Client: A lone lysine stands among the arginines, acids and aliphatic side chains of this site on excinuclease ABC subunit B, from Rhodobacterales. What suits such a surface?

The target is: MFKPALLLIPLVALTACATPRERCVSSANRQVSTLDQLISETRVNISRGYGLVEVQDVRVVRSFCEGTNSDGTEFHFPCDETRTYTRQEPVTINVADEQTKLAQLLERRDAAARAAQAQVQQCIAVHPE

The starting minibinder is: YQMKELVQQQRQEQKKQAKKMVKKMDKNSGGMSRKQKLQEVKKIRKSLRKMGTQMREEIRNQV

The two are predicted to dock like this:
């Protein structure tokens, strides 16, 4: 009373989980990844001549709300709801200042990469897998 | 790393404050017309933009 498919289920479960080594390496490289994203955004801002920022905004929408009658049944009624949402807004930039920021980010990225390389070696030493 | 966490914390705080302002307005909005609610929303929008600018400037100063 055996099925080959039952033996395969445990193997799939094991591959779905991040190992301690993988988590250690991912953490070690997180700062480099963040700096690469900032560098990419800064390069785009320089190229297009303006930046984008996320802002929180609000609007009033006409909606329908639920209420409950005294007998437990539900009913709907028109209501005005105020909703928050996120949007991007263009902002002016000083291109010279943005270029200075890019140079600083590149320098910090190089230092973070060296630190990450050292930390990755320690991850391998501490976590065999 | 620390910079990414600071940005994420400030974005979450900004969203939290936006929801708080809206909830406070909804508590006080009984009997308001749609036009009156739109005027209050403009005030909230202006406050959110000022807060966002201040928060981004604070992150910039920590670099």
């Amino acid at each position: 009373m055996f099925k080959p498919a039952l033996l395969l289920i445990p193997l799939v479960a094991l591959t779905a989980c991040a190992t301690p080594r993988e988590r250690c390496v991912s953490s070690a490289n997180r700062q480099v990844s963040t700096l690469d994203q900032l560098i990419s955004e800064t390069r785009v801002n320089i190229s297009r001549g303006y930046g984008l920022v996320e802002v929180q905004d609000v609007r009033v929408v006409r909606s329908f709300c639920e209420g409950t009658n005294s007998d437990g049944t539900e009913f709907h009624f028109p209501c005005d709801e105020t909703r928050t949402y996120t949007r991007q807004e263009p902002v002016t930039i000083n291109v010279a200042d943005e270029q200075t920021k890019l140079a600083q980010l590149l320098e910090r990225r190089d230092a973070a990469a060296r630190a990450a390389q050292a930390q990755v070696q320690q991850c391998i030493a501490v976590h065999p897998e | 790393y620390q910079m990414k966490e600071l940005v994420q914390q400030q974005r979450q705080e900004q969203k939290k404050q936006a929801k708080k302002m809206v909830k406070k307005m909804d508590k006080n909005s009984g009997g308001m017309s749609r036009k009156q609610k739109l005027q209050e929303v403009k005030k909230i929008r202006k406050s959110l933009r000022k807060m966002g600018t201040q928060m981004r400037e604070e992150i910039r100063n920590q670099v």

Consultant: The site spans helices and strands, and the binder brings two helices in 63 residues. Every structure and binding effect here is predicted, and none is measured. The starting design has no reliable placement on the target. It is our first template, meaning the best design so far, from which each candidate is made.

Client: What does A18S+L48T do, with a substitution in each helix?

Consultant: It gives a predicted loss. Both positions trade a nonpolar side chain for one bearing a hydroxyl, which may weaken the helices. Neither design docks convincingly, so contacts cannot explain the result.

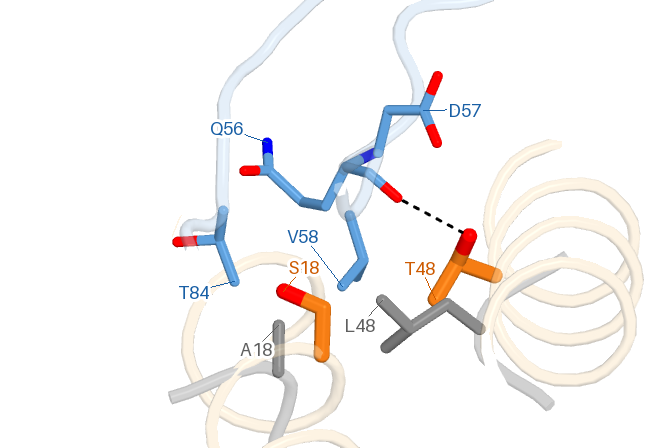
A18S+L48T near target Gln56, Asp57, Val58 and Thr84, with old side chains gray, new ones orange and target residues blue. Only one of the repeated predictions is pictured each time, with dashes for its possible hydrogen bonds; the text counts only contacts that most of the models share.

Client: And D26P+L48F?

Consultant: The modelled interface deteriorates, and the placement stays uncertain. Proline may disturb the first helix, or phenylalanine may fit poorly on the second, but their effects cannot be separated.

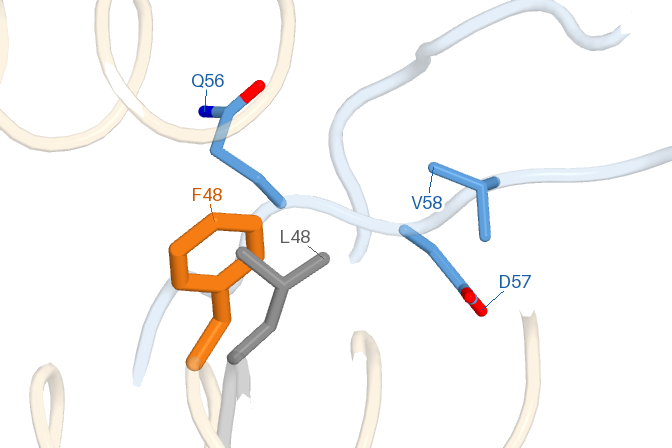
L48F beside target Gln56, Asp57 and Val58.

Client: A18F+V41F puts an aromatic ring on each helix. What happens?

Consultant: Another predicted loss. The rings may be too bulky to replace alanine and valine, though there is no dependable pose to confirm that.

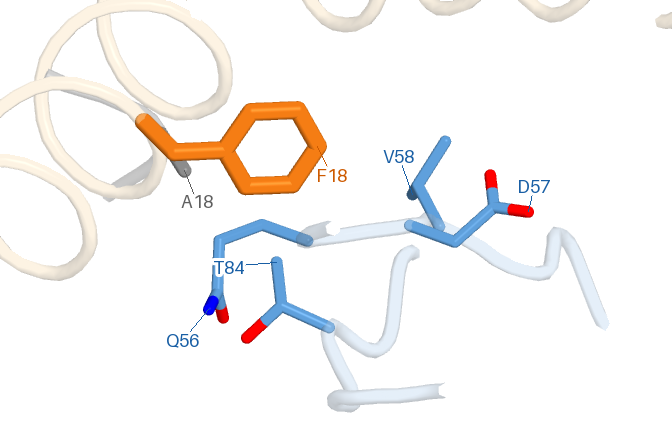
A18F near target Gln56, Asp57, Val58 and Thr84.

Client: What about V7R, in the first helix?

Consultant: The prediction is essentially unchanged. Valine had no assignable partner, whereas the new arginine forms a salt bridge with target Glu41. That pairing alone appears insufficient, and the template stays.

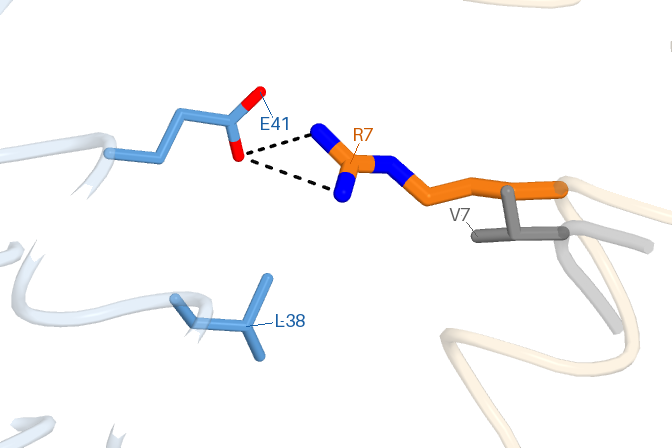
V7R with target Leu38 and Glu41.

Client: How does E13Q+R45K fare?

Consultant: It comes out about level. Gln13, in the binder's first helix, finds no lasting partner. Lys45, in the second, lies against target Asp57 and Val58, pairing with the acid and hydrogen bonding to the valine's backbone. The template's uncertain pose leaves no earlier contacts to compare.

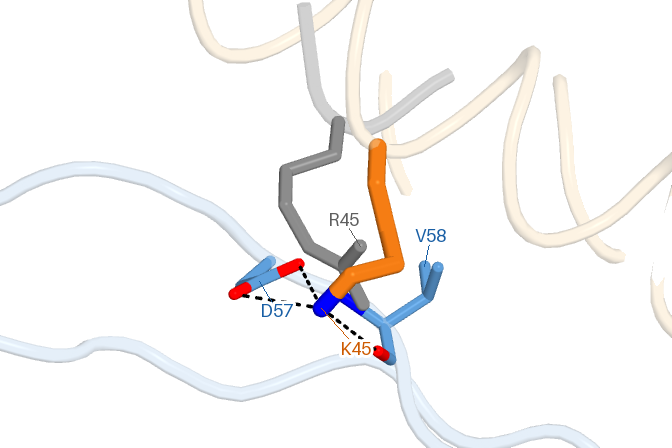
R45K beside target Asp57 and Val58.

Client: And R11K, in the first helix?

Consultant: No appreciable change is predicted. The lysine rests against target Glu54 in a salt bridge. The original arginine cannot be placed reliably, but its matching charge may let it serve equally well.

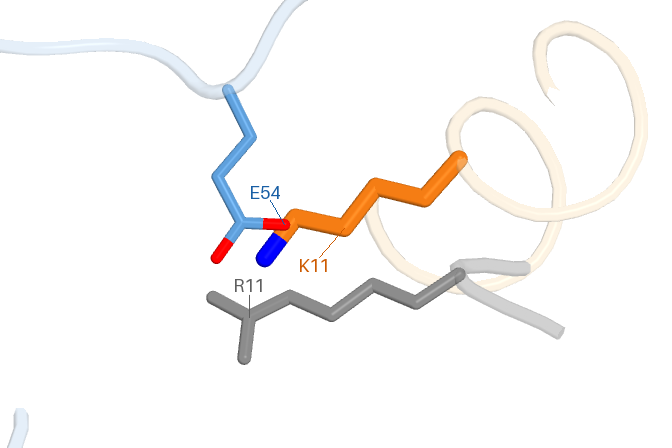
R11K with target Glu54.

Client: K15Q removes a charge one turn further along. Does that register?

Consultant: Hardly, so the starting design remains the template. Neither version settles into a trustworthy pose, leaving no contacts to interpret.

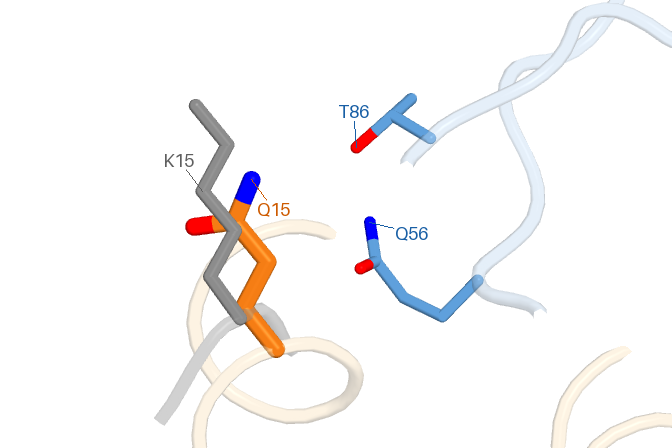
K15Q near target Gln56 and Thr86.

Client: What comes of R60F, near the end of the second helix?

Consultant: A large predicted gain, and this candidate becomes the template. Where the arginine had no defined placement, binder Phe60 nestles against target Lys101 and Leu105, while its backbone hydrogen bonds to target Arg108. The likely reason is that leucine and the hydrocarbon stem of lysine offer a ring a nonpolar surface, whereas the surrounding positive charges would repel arginine.

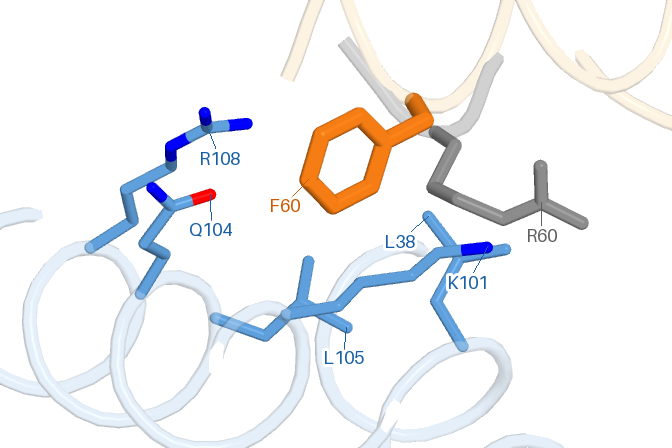
R60F among target Leu38, Lys101, Gln104, Leu105 and Arg108, with the old binder laid onto the new pose.

Client: What if that position changes again, with F60P?

Consultant: The modelled interface deteriorates sharply. Proline keeps none of the ring's contacts, and the binder shifts. Its Ala18, Ile59 and Val63 leave target Thr84, Leu38 and Leu35, respectively, although its Lys4 and Arg34 now lean on target Thr34 and Asp80. Proline probably costs both the aromatic packing and some helical structure.

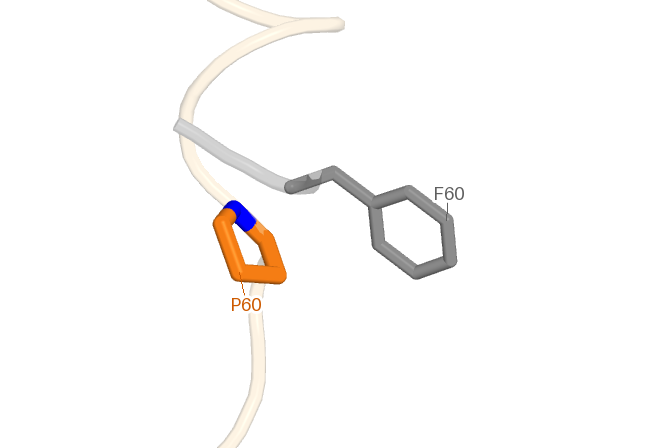
F60P, with the old binder laid onto the new pose and no target residue close enough to draw.

Client: What does M3L+V7R do in the first helix?

Consultant: The modelled interface improves, and both substitutions join Phe60 in the template. Binder Met3 had no consistent contact, but Leu3 lies against target Thr34, Gln37 and Leu38, and its backbone hydrogen bonds to that threonine. Binder Val7 only grazed target Gln37, whereas Arg7 forms a salt bridge with target Glu41. Elsewhere, binder Val63 gains a backbone hydrogen bond to target Gln31, and binder Leu48 leaves target Asp57. Packing and charge pairing may together secure this end, but neither substitution is isolated on this template.

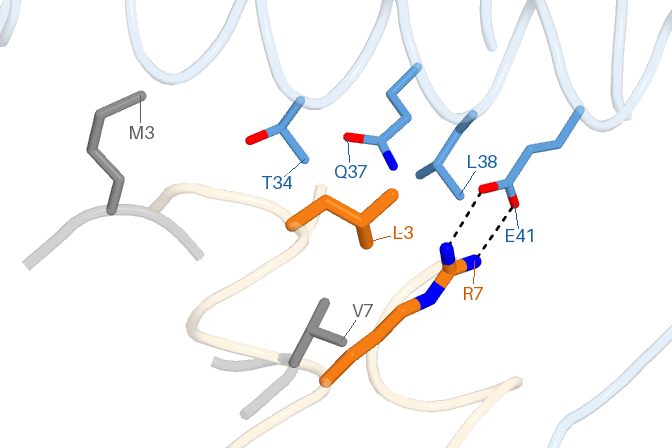
M3L+V7R with target Thr34, Gln37, Leu38 and Glu41, the old binder laid onto the new pose.

Client: R7K+R56K exchanges an arginine for lysine in each helix. What is the outcome?

Consultant: A large predicted loss. In the template, binder Arg7 pairs with target Glu41 and binder Arg56 rests on target Val53. With the lysines, the binder no longer has a reliable pose. Charge is preserved, so arginine's reach or its broad, flat tip may matter at one or both positions.

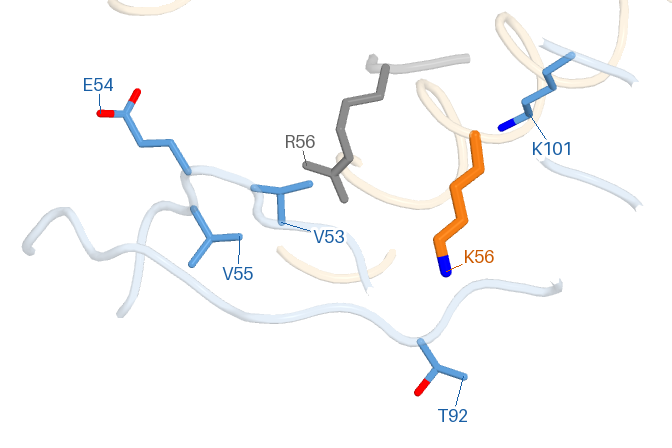
R56K near target Val53, Glu54, Val55, Thr92 and Lys101, with the candidate laid onto the template's pose.

Client: How about L48Y+F60Y, both in the second helix?

Consultant: The modelled interface deteriorates greatly. Binder Leu48 sat against target Gln56, while Tyr48 merely brushes it and neighboring Val55. Binder Tyr60 keeps target Lys101 and Leu105, adding Leu38 and a hydrogen bond to Thr42, but gives up Gln104 and Arg108. The bond from binder Val63 to target Gln31 also goes. The hydroxyl may redirect the ring at position 60, though either tyrosine could be responsible.

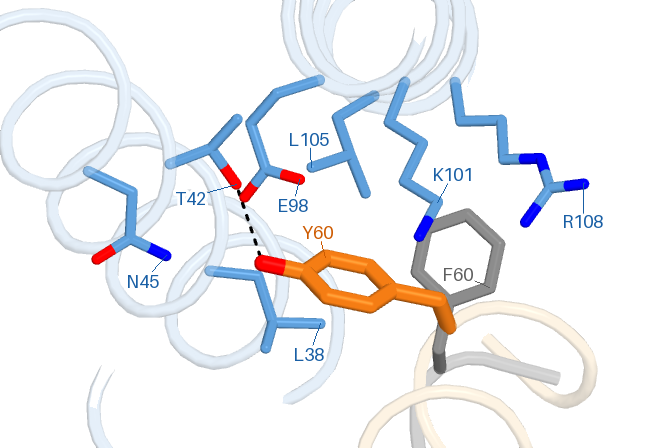
F60Y among target Leu38, Thr42, Lys101, Leu105 and Arg108.

Client: And K15Y+F60E?

Consultant: That brings a large predicted loss. Binder position 15 touches target Gln56 with either side chain. Binder Glu60 makes a salt bridge with target Lys101 but lacks the ring's broad packing. Binder Val63 switches its backbone hydrogen bond from target Gln31 to Arg108 and leaves target Leu35. A complementary charge seems a poor replacement for nonpolar contact here, although the tyrosine may contribute.

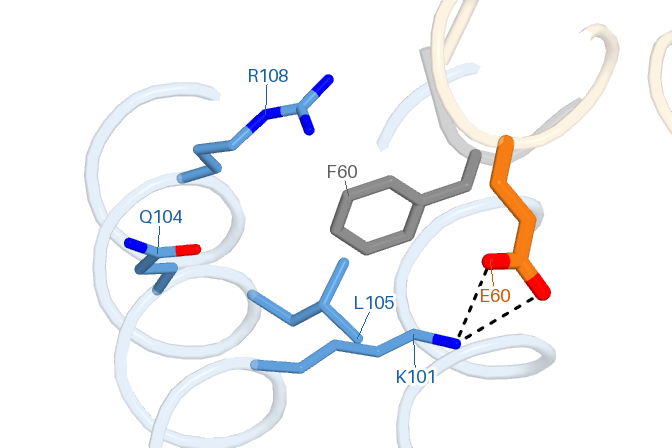
F60E with target Lys101, Gln104, Leu105 and Arg108.

Client: R34A shortens a side chain early in the second helix. What follows?

Consultant: The prediction holds steady, and the template is kept. Binder Arg34 paired with target Asp80 but also sat near positively charged target Arg62. Alanine removes both attraction and repulsion, which may cancel. Other contacts rearrange in both directions: for example, binder Leu48 gains target Asp57, while binder Val41 loses target Val58.

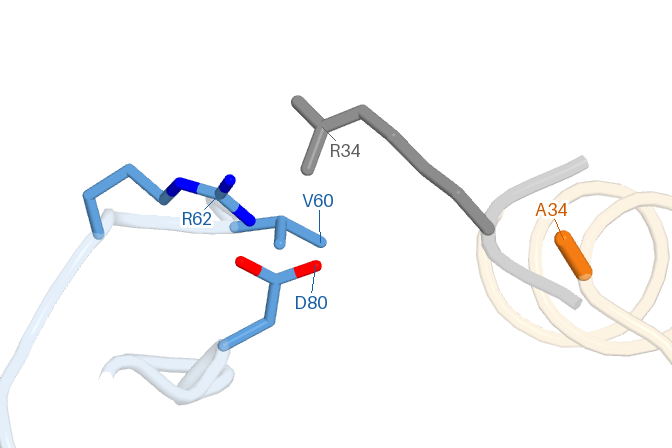
R34A near target Val60, Arg62 and Asp80.

Client: What about V22S+F60E?

Consultant: The modelled interface deteriorates. In the first helix, binder Val22 lay against target Val58 and Thr82. Ser22 instead hydrogen bonds with that threonine, as binder Asp26 now does too. Binder Glu60 again trades the ring's packing for a salt bridge to target Lys101, and binder Val63 loses its bond to target Gln31. The new polar contacts may explain why this loss is smaller than with K15Y+F60E, but F60E is never seen alone.

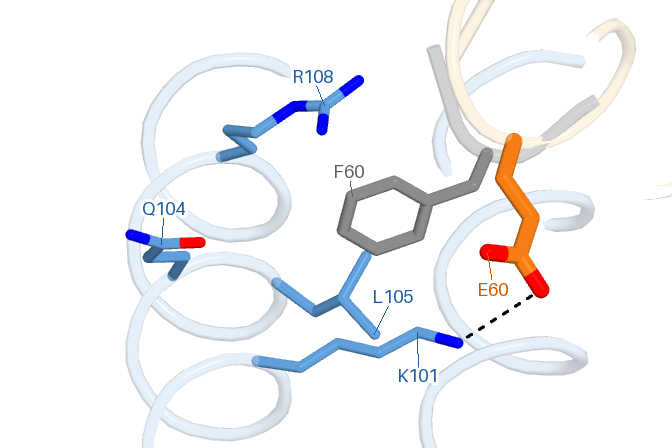
F60E beside target Lys101, Gln104, Leu105 and Arg108.

Client: Y1N+T53K alters the amino terminus and the second helix. How does it fare?

Consultant: It yields a predicted gain and becomes the template. Binder Tyr1 used its backbone to hydrogen bond to target Thr34, whereas Asn1 bonds to target Gln37. Binder Thr53 had no regular partner, but the longer Lys53 reaches target Val91. Binder Arg56 also meets that valine and bonds to the backbone of target Leu52. Binder Gln2 settles on target Thr34, and binder Arg34 is no longer close to target Arg62. Either substitution, or both, could underlie the gain.

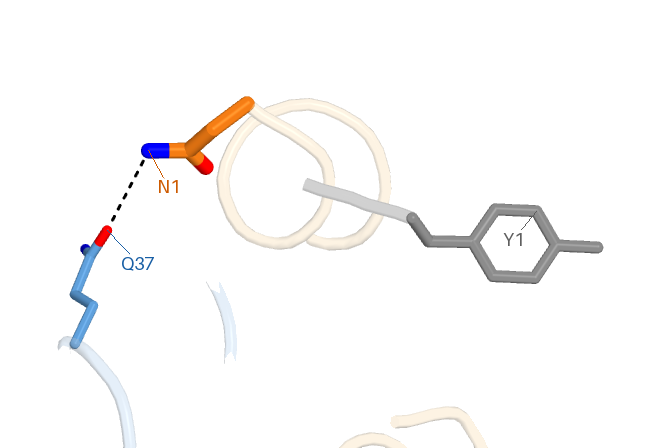
Y1N with target Gln37, the old binder laid onto the new pose.

Client: And Q2N, at the start of the first helix?

Consultant: The predicted effect is neutral, so the template stays. Glutamine rested on target Thr34, while the shorter asparagine only skims it and target Arg30. Elsewhere, binder Gln14 replaces binder Ala18 against target Gln56, and binder Lys53 loses target Val91, among other shifts. These contacts appear interchangeable or individually minor.

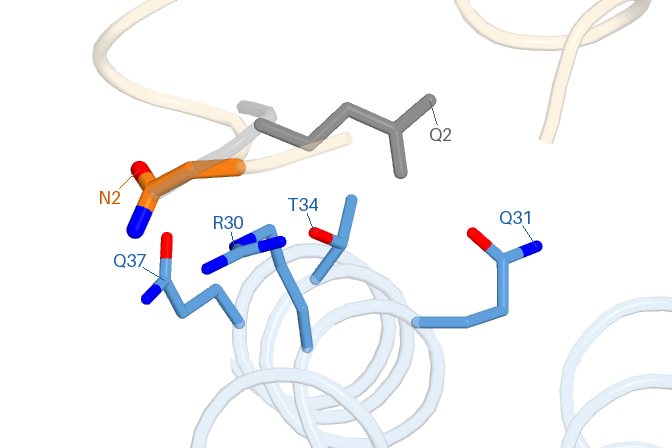
Q2N near target Arg30, Gln31, Thr34 and Gln37.

Client: Which design ranks highest overall?

Consultant: The one carrying Y1N+M3L+V7R+T53K+R60F. It shows a large predicted gain over the start and has a confidently modelled interface.

Its sequence is: NQLKELRQQQRQEQKKQAKKMVKKMDKNSGGMSRKQKLQEVKKIRKSLRKMGKQMREEIFNQV

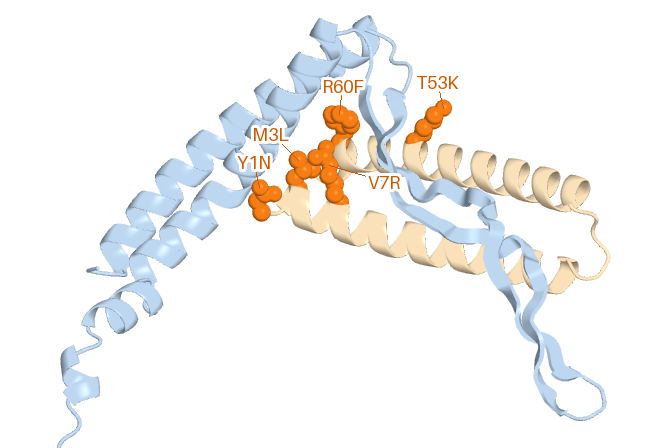
The whole final complex, with the target pale blue, the binder pale orange and side chains that differ from the start as orange spheres.

Client: So what does this target want from a binder?

Consultant: Most clearly, the predictions favor phenylalanine at binder position 60, against target Lys101 and Leu105. They also favor Leu3 together with Arg7 on the binder, facing the target helix that carries Gln37 and Glu41. Binder Asn1 and Lys53 are likewise supported as a pair, supplying a hydrogen bond to target Gln37 and a long side chain against target Val91.

Along the target's strands, the preferred model places compact nonpolar side chains, binder Ala18, Val22, Val41 and Leu48, over target Gln56, Val58, Thr82 and Thr84. Around them, binder Arg11, Arg45, Arg49 and Arg56 pair with target Glu54, Asp57, Glu89 and Glu98, respectively. Lysine looks tolerable at binder positions 11 and 45, at least in the starting design.

The predictions disfavor arginine or proline at position 60. On the weaker evidence of paired substitutions, they also disfavor glutamate or tyrosine there, rings or hydroxyls in place of those compact nonpolar residues, and exchanging both Arg7 and Arg56 of the binder for lysine.